User: The target is the bacterial protein ArsC: MTKRQVLFLCTGNSCRSQLAEAIVNARLGDRWQAVSAGTVPAGYVHPLAMAALAEIGIHHAGRSKLADEFRDVAFDVVVTVCDAAAEECPLWLGLGRRVHHSFPDPARTGDMADFRAVRDAIAREIPLLLEQMTA

The starting design is a 72-residue minibinder: SEDARLRARFKADLKPYLDEAERLVGKEQADIHKDPFWRYFRNQIRKGVSYEDEVKHMESILRIYFDAFRNQ

Predicted complex (target, then binder):
């Protein structure tokens, strides 16, 4: 049985898309394989995003990377998780199904509490979104 | 080069924390995380954050990371 493939797209691929990738792989990995990418990769994964995942037992080895790395992958779903990524998403990406579901940028404040809040919102909302996409 | 000297100083000043990461998760897993910590640190310096302030910032971040690991 082949897992469904989802791409999470953000501008920097440093926080929100990394959180979504990590959570889906850790909690829905029986049915989904998630990756993430950026339209303008920051070149790092935010350390507070890694810490927020570690707090819930997820040890994520993410990399900030350009969407072009996945040009040959036929994703079942592409989710844009920030407003800029929705505008910047390449036309060749998400030909099957593209959905926008944005989250606040926790790096704006740099407060750990905001990273935890976005982590928890992603953990609550993204599984429901993916379930709707398969229903 | 300036980046190479900065990275060497970063490694030296954060060595206790980087060594603790290796002890907690093993060398392979710790090696995966060392480059992301460095890349973030370098980005902050390039944005104008002082070296001393960013070292303290990284120490606090790594302490949160360790606490999460120890509580598993």
């Amino acid at each position: 049985m082949t897992k469904r493939q989802v791409l999470f797209l953000c501008t920097g691929n440093s926080c929100r898309s990394q959180l979504a990738e990590a959570i889906v792989n850790a909690r829905l990995g029986d049915r989904w394989q998630a990756v993430s990418a950026g339209t303008v990769p920051a070149g790092y994964v935010h350390p507070l995003a890694m810490a927020a995942l570690a707090e819930i037992g997820i040890h994520h080895a993410g990399r900030s990377k350009l969407a072009d790395e996945f040009r040959d992958v036929a994703f079942d779903v592409v989710v844009t998780v920030c407003d800029a990524a929705a505008e910047e998403c390449p036309l060749w990406l998400g030909l099957g199904r593209r959905v926008h579901h944005s989250f606040p940028d926790p790096a704006r404040t740099g407060d750990m509490a905001d990273f935890r809040a976005v982590r928890d919102a992603i953990a609550r909302e993204i599984p429901l979104l993916l379930e709707q996409m398969t229903a | 080069s300036e980046d190479a000297r900065l990275r060497a100083r970063f490694k030296a000043d954060l060595k206790p924390y980087l060594d603790e990461a290796e002890r907690l998760v093993g060398k392979e897993q710790a090696d995966i995380h060392k480059d992301p910590f460095w890349r973030y640190f370098r980005n902050q310096i390039r944005k104008g954050v002082s070296y001393e302030d960013e070292v303290k910032h990284m120490e606090s971040i790594l302490r949160i990371y360790f606490d999460a690991f120890r509580n598993q």

How does it sit on the target?

Model: All structures and binding outcomes here are computed predictions, with no assay behind them. The binder docks mainly through its second and third helices. Helix 2 lies along the target's Tyr44, His46, Pro47, Met50 and Ala61, while helix 3 follows the target helix running from Pro47 through Glu55 and also reaches His59 and Met112.

User: What happens with Ile61Tyr and Ala68Met in the binder?

Model: This mutant scores far below the start, which remains the working design. In helix 3, Ile61 rests on the target's Pro47 and Leu48, and Ala68 on its Ala54 and Glu55. Both replacements are bulkier and may crowd the interface, but the mutant cannot be placed reliably, so its contacts are unknown.

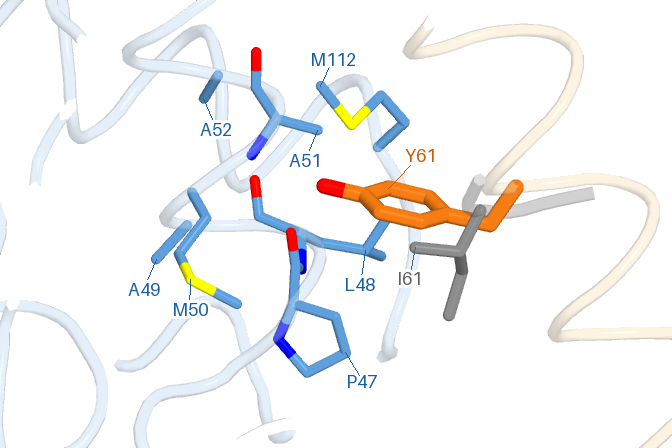
Ile61Tyr is overlaid on the earlier pose near target Pro47, Leu48 and Ala51, with the old side chain gray, the new one orange and target residues blue. The close-ups each come from a single predicted structure, whose polar contacts are dashed; the discussion ignores those that don't recur across predictions.

User: And Ile61Ala with Phe69Tyr?

Model: Predicted binding is reduced, so the start stays. Ala61 only grazes the target's Pro47, Leu48 and Ala51, while Tyr69 keeps the contact with target His59 and adds a hydrogen bond to it. Lost hydrophobic packing at 61 may outweigh that gain, though the pair does not separate the effects.

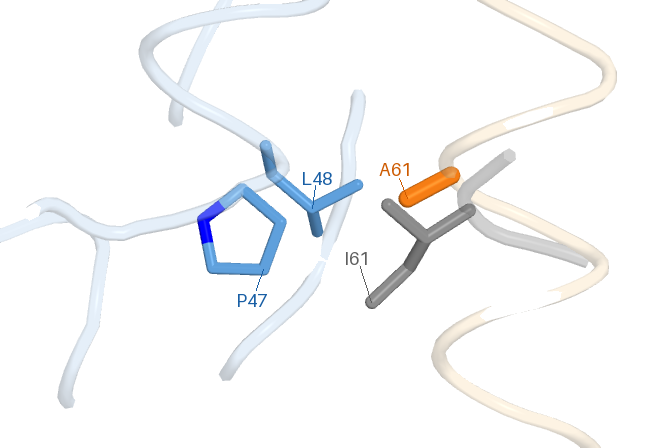
Ile61Ala is shown with target Pro47 and Leu48.

User: What does Pro36Phe do?

Model: It is predicted to weaken binding greatly and is dropped. Pro36, in helix 2, lies against target Met50, whereas the mutant has no dependable docked position. A large, rigid ring may not fit there.

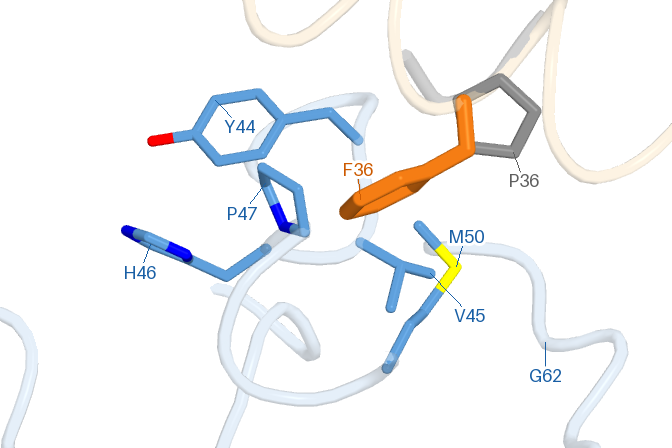
Pro36Phe is overlaid on the earlier pose near target Tyr44, Val45 and Met50.

User: How about Pro36Gln?

Model: This mutant scores far above the start and becomes the working design. Gln36 keeps the contact with target Met50, packs against Val45 and hydrogen-bonds to the Val45 backbone. The binder's Arg39 and Ile64 also gain contacts with target Gly43 and Leu48, respectively. The amide probably satisfies an exposed backbone group in the target loop, and removing proline may also steady helix 2.

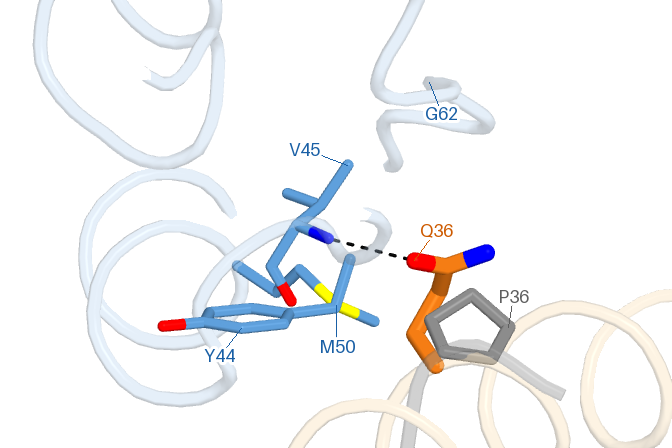
Pro36Gln is shown with target Tyr44, Val45, Met50 and Gly62.

User: What about Gln36Leu?

Model: Predicted binding is sharply reduced, so Gln36 stays. Leucine still touches target Met50 but loses both the packing and the hydrogen bond with Val45, and binder Arg39 loses target Gly43. Hydrophobic bulk of similar size seems a poor substitute for the amide.

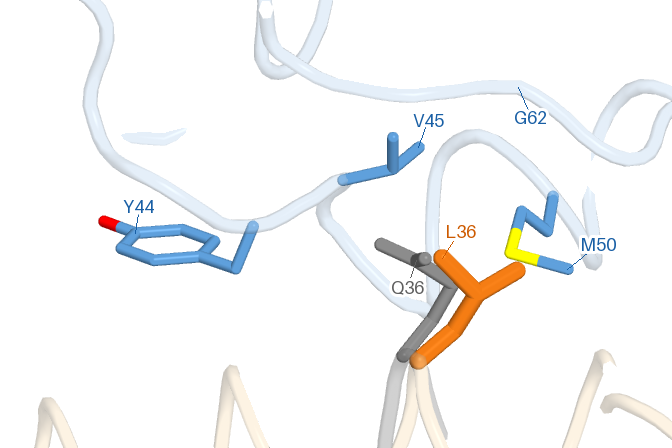
Gln36Leu appears beside target Val45 and Met50.

User: And Gln36Met together with Ala68Glu?

Model: The pair is predicted to bind far worse and is set aside. No trustworthy pose emerges, so any explanation is tentative. Methionine cannot replace glutamine's hydrogen bond, and Glu68 would bring a negative charge near the target's Glu55.

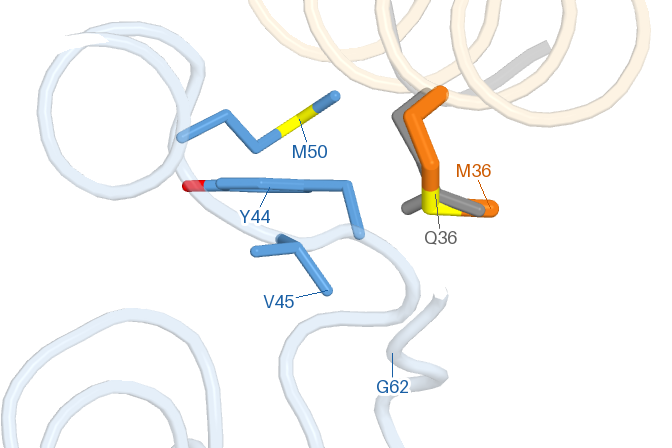
Gln36Met is drawn with target Tyr44, Val45 and Met50.

User: How does Gln36Val with Phe69Leu fare?

Model: It scores below the working design, and neither mutation is kept. Val36 packs against target Val45 and Met50 without the hydrogen bond, while Leu69 only brushes target Ala54 and His59, where phenylalanine sits snugly. Either loss could contribute.

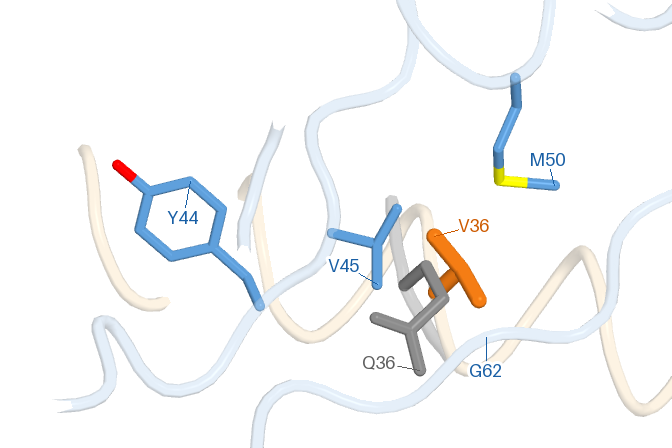
Gln36Val is shown near target Val45 and Met50.

User: What about Tyr40Glu with Asn43Ala?

Model: Together they are predicted to diminish binding greatly, so both are dropped. In helix 2, Tyr40 spans the target's Tyr44, His46 and Pro47. Glu40 loses His46, while Ala43 still touches Tyr44 as asparagine does. Helix 3 also loses contacts with target Ala51 and Ala54. A charged group probably covers this ring-rich patch poorly, though Asn43Ala may share the blame.

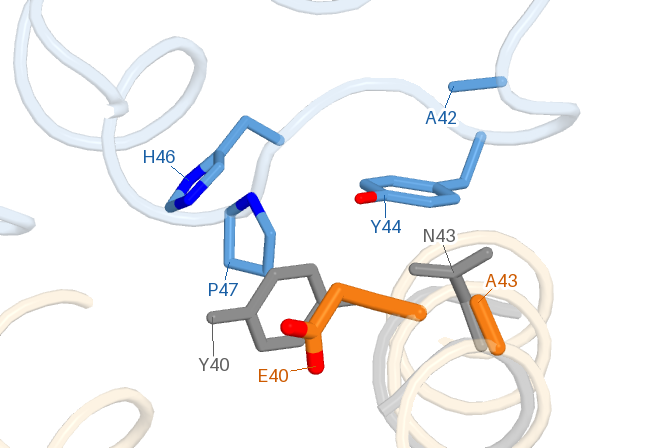
Tyr40Glu and Asn43Ala appear with target Tyr44, His46 and Pro47.

User: What does Gln36Met do alone?

Model: It is predicted to bind worse, so glutamine remains. Methionine preserves the packing on target Val45 and Met50 but lacks the backbone hydrogen bond, which suggests that the bond itself matters. The drop is smaller than when Ala68Glu accompanies it, implying that Glu68 carries its own cost.

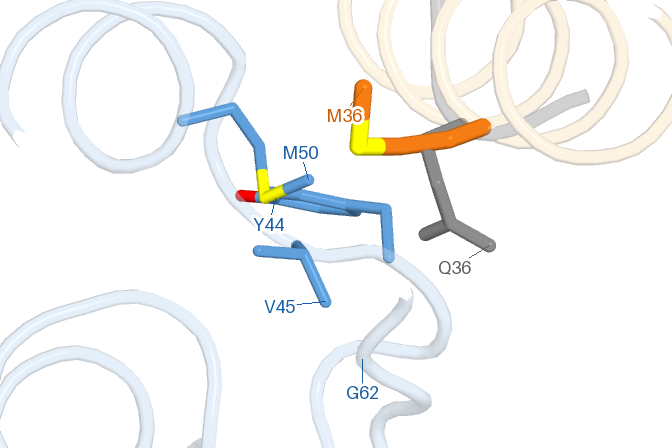
Gln36Met is shown beside target Val45, Met50 and Gly62.

User: And Gln29Met?

Model: Predicted binding is improved, and Met29 joins the working design. Gln29, in helix 2, only skims the target loop from His59 to Ala61, whereas methionine settles against His59 and Ala61. Its flexible, nonpolar chain plausibly suits the histidine ring and alanine methyl group better.

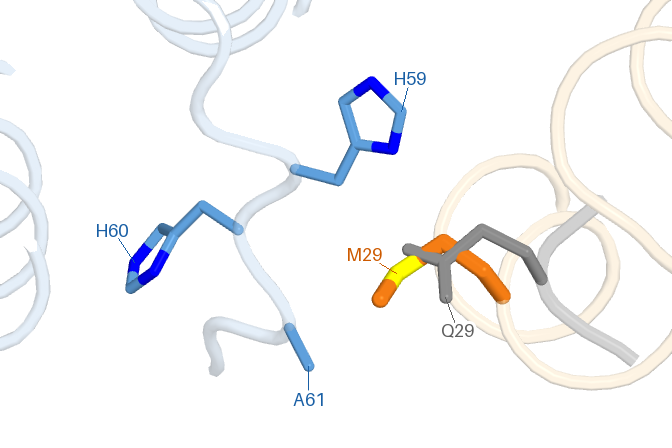
Gln29Met is drawn with target His59, His60 and Ala61.

User: What happens with Ala68Asn?

Model: The mutant scores below the working design, which keeps alanine. Ala68 nestles against target Ala51, Ala54 and Glu55. Asparagine trades the Ala51 packing for a hydrogen bond to its backbone, and binder Ile64 loses target Leu48. A new hydrogen bond may not repay the cost of fitting a larger, polar group into a tight spot.

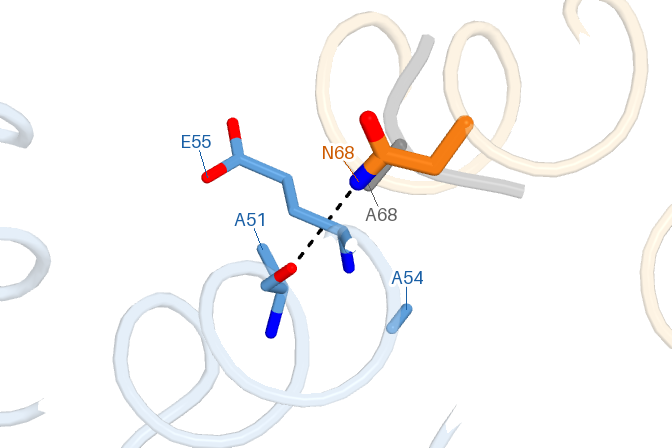
Ala68Asn appears with target Ala51, Ala54 and Glu55.

User: How about Phe66Leu with Phe69Val?

Model: This pair is predicted to strengthen binding, and both mutations are carried forward. Position 66, in helix 3, has no lasting target contact before or after. Val69 keeps target His59 but gives up Ala54, and binder His33 gains a contact with His59. Smaller side chains may let the helices settle differently, but neither mutation can be credited alone.

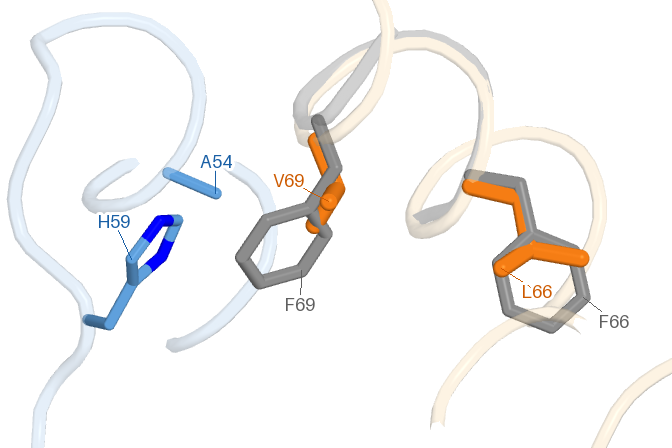
Phe69Val and Phe66Leu are shown with target Ala54 and His59.

User: What does Ala68Arg do?

Model: It is predicted to diminish binding and is not kept. Arginine forms a salt bridge with target Glu55, but loses the Ala54 contact and comes close to the target's positively charged Arg116. Repulsion and bulk probably outweigh the favorable pairing.

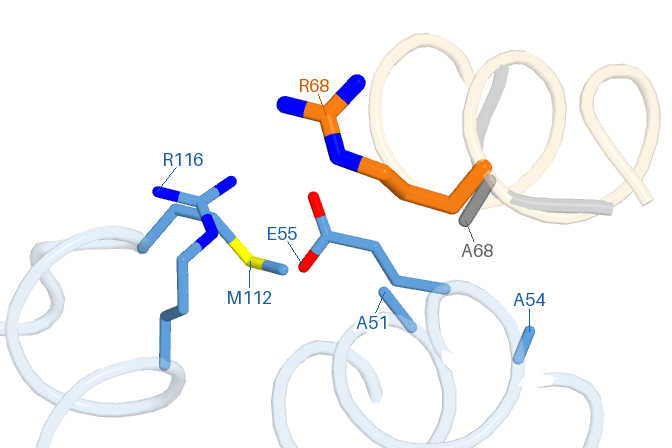
Ala68Arg is drawn with target Ala54, Glu55 and Arg116.

User: And Asp67Ser?

Model: Predicted binding is essentially unchanged, so Asp67 stays. Neither side chain makes a persistent target contact from this spot on helix 3, which fits the lack of effect.

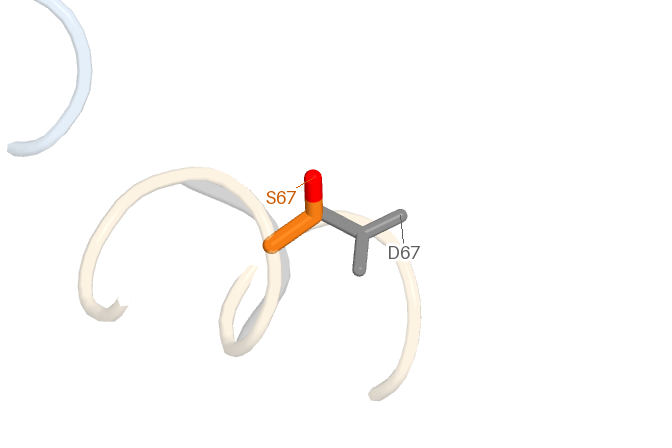
Asp67Ser is shown with no target residue near enough to draw.

User: What about His57Glu with Ile64Ala?

Model: The mutant scores about level with the working design and is not adopted. Binder position 57 has no stable target contact in either form. Ile64 rests on target Leu48 and Met112, while Ala64 only grazes Leu48 and Ala51. That packing may be dispensable, unless Glu57 offsets its loss.

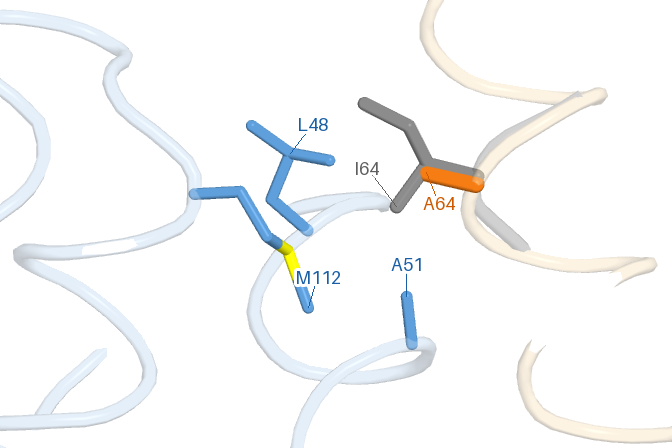
Ile64Ala appears with target Leu48, Ala51 and Met112.

User: How does Ile32Lys fare?

Model: It is predicted to bind about as well, and Ile32 remains. Isoleucine, in helix 2, leans on target Ala61, which lysine scarcely reaches. That contact appears to contribute little.

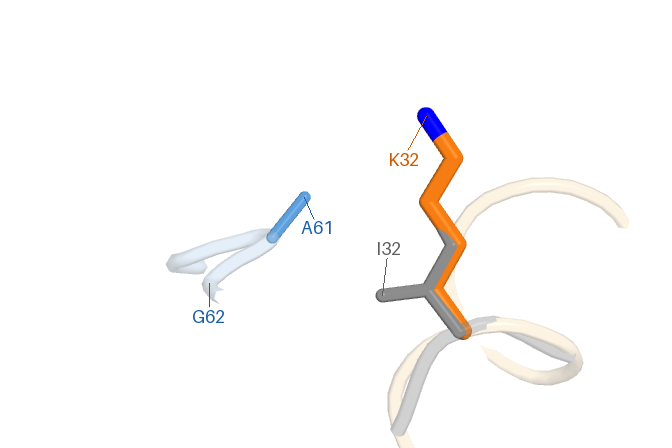
Ile32Lys is shown beside target Ala61 and Gly62.

User: And Phe37Glu with Ala68Tyr?

Model: Predicted binding is greatly reduced, and the working design stands. Phe37, in helix 2, covers target Pro47 and Met50, but glutamate retains only Pro47. Tyr68 touches target Glu55 while losing Ala51 and Ala54, and binder His33 and Ile64 lose contacts too. Charge on a hydrophobic patch and a ring in a tight space could both be responsible.

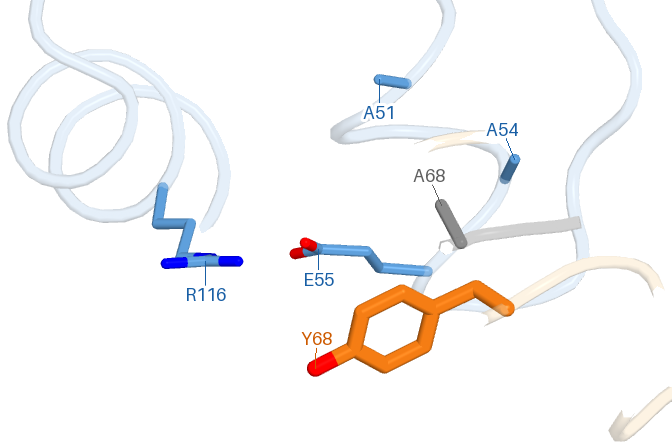
Ala68Tyr is drawn with target Ala51, Ala54, Glu55 and Arg116.

User: Which design is best overall?

Model: The design carrying Gln29Met, Pro36Gln, Phe66Leu and Phe69Val leads. It scores far above the start, and its interface is predicted with confidence.

Its sequence is: SEDARLRARFKADLKPYLDEAERLVGKEMADIHKDQFWRYFRNQIRKGVSYEDEVKHMESILRIYLDAVRNQ

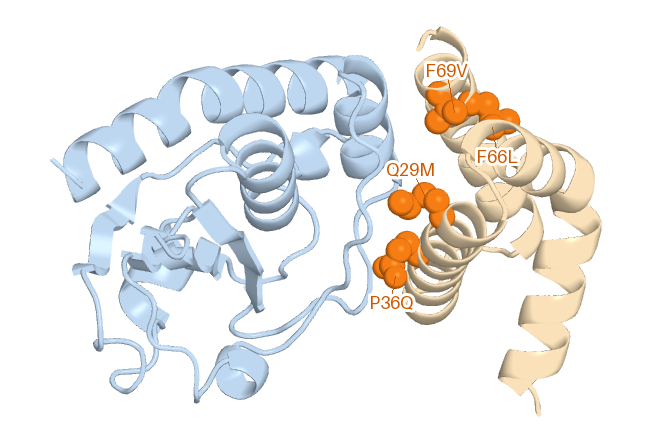
The whole final complex has the target in pale blue and the binder in pale orange, with side chains that differ from the start as orange spheres.

User: What does this target want from a binder?

Model: The predictions favor a largely nonpolar face with a well-placed polar anchor. The clearest preference is glutamine at binder position 36, hydrogen-bonding to the target's Val45 backbone, which none of the nonpolar alternatives tried matches. Methionine at 29 suits the target's His59 and Ala61. Position 68 favors small alanine against the target helix, and larger residues score below it even when they add a hydrogen bond or salt bridge.

Evidence from paired mutations is less direct, but it supports aromatic residues at 37 and 40 and a medium-sized hydrophobic residue at 61, all around target Pro47, along with leucine at 66 combined with valine at 69. Binder positions 32 and 67, and 57 and 64 together, tolerate the changes tried. The predictions argue against losing the amide at 36 or enlarging 68 and, more tentatively, against acidic residues at 37 or 40 and large changes of size at 61.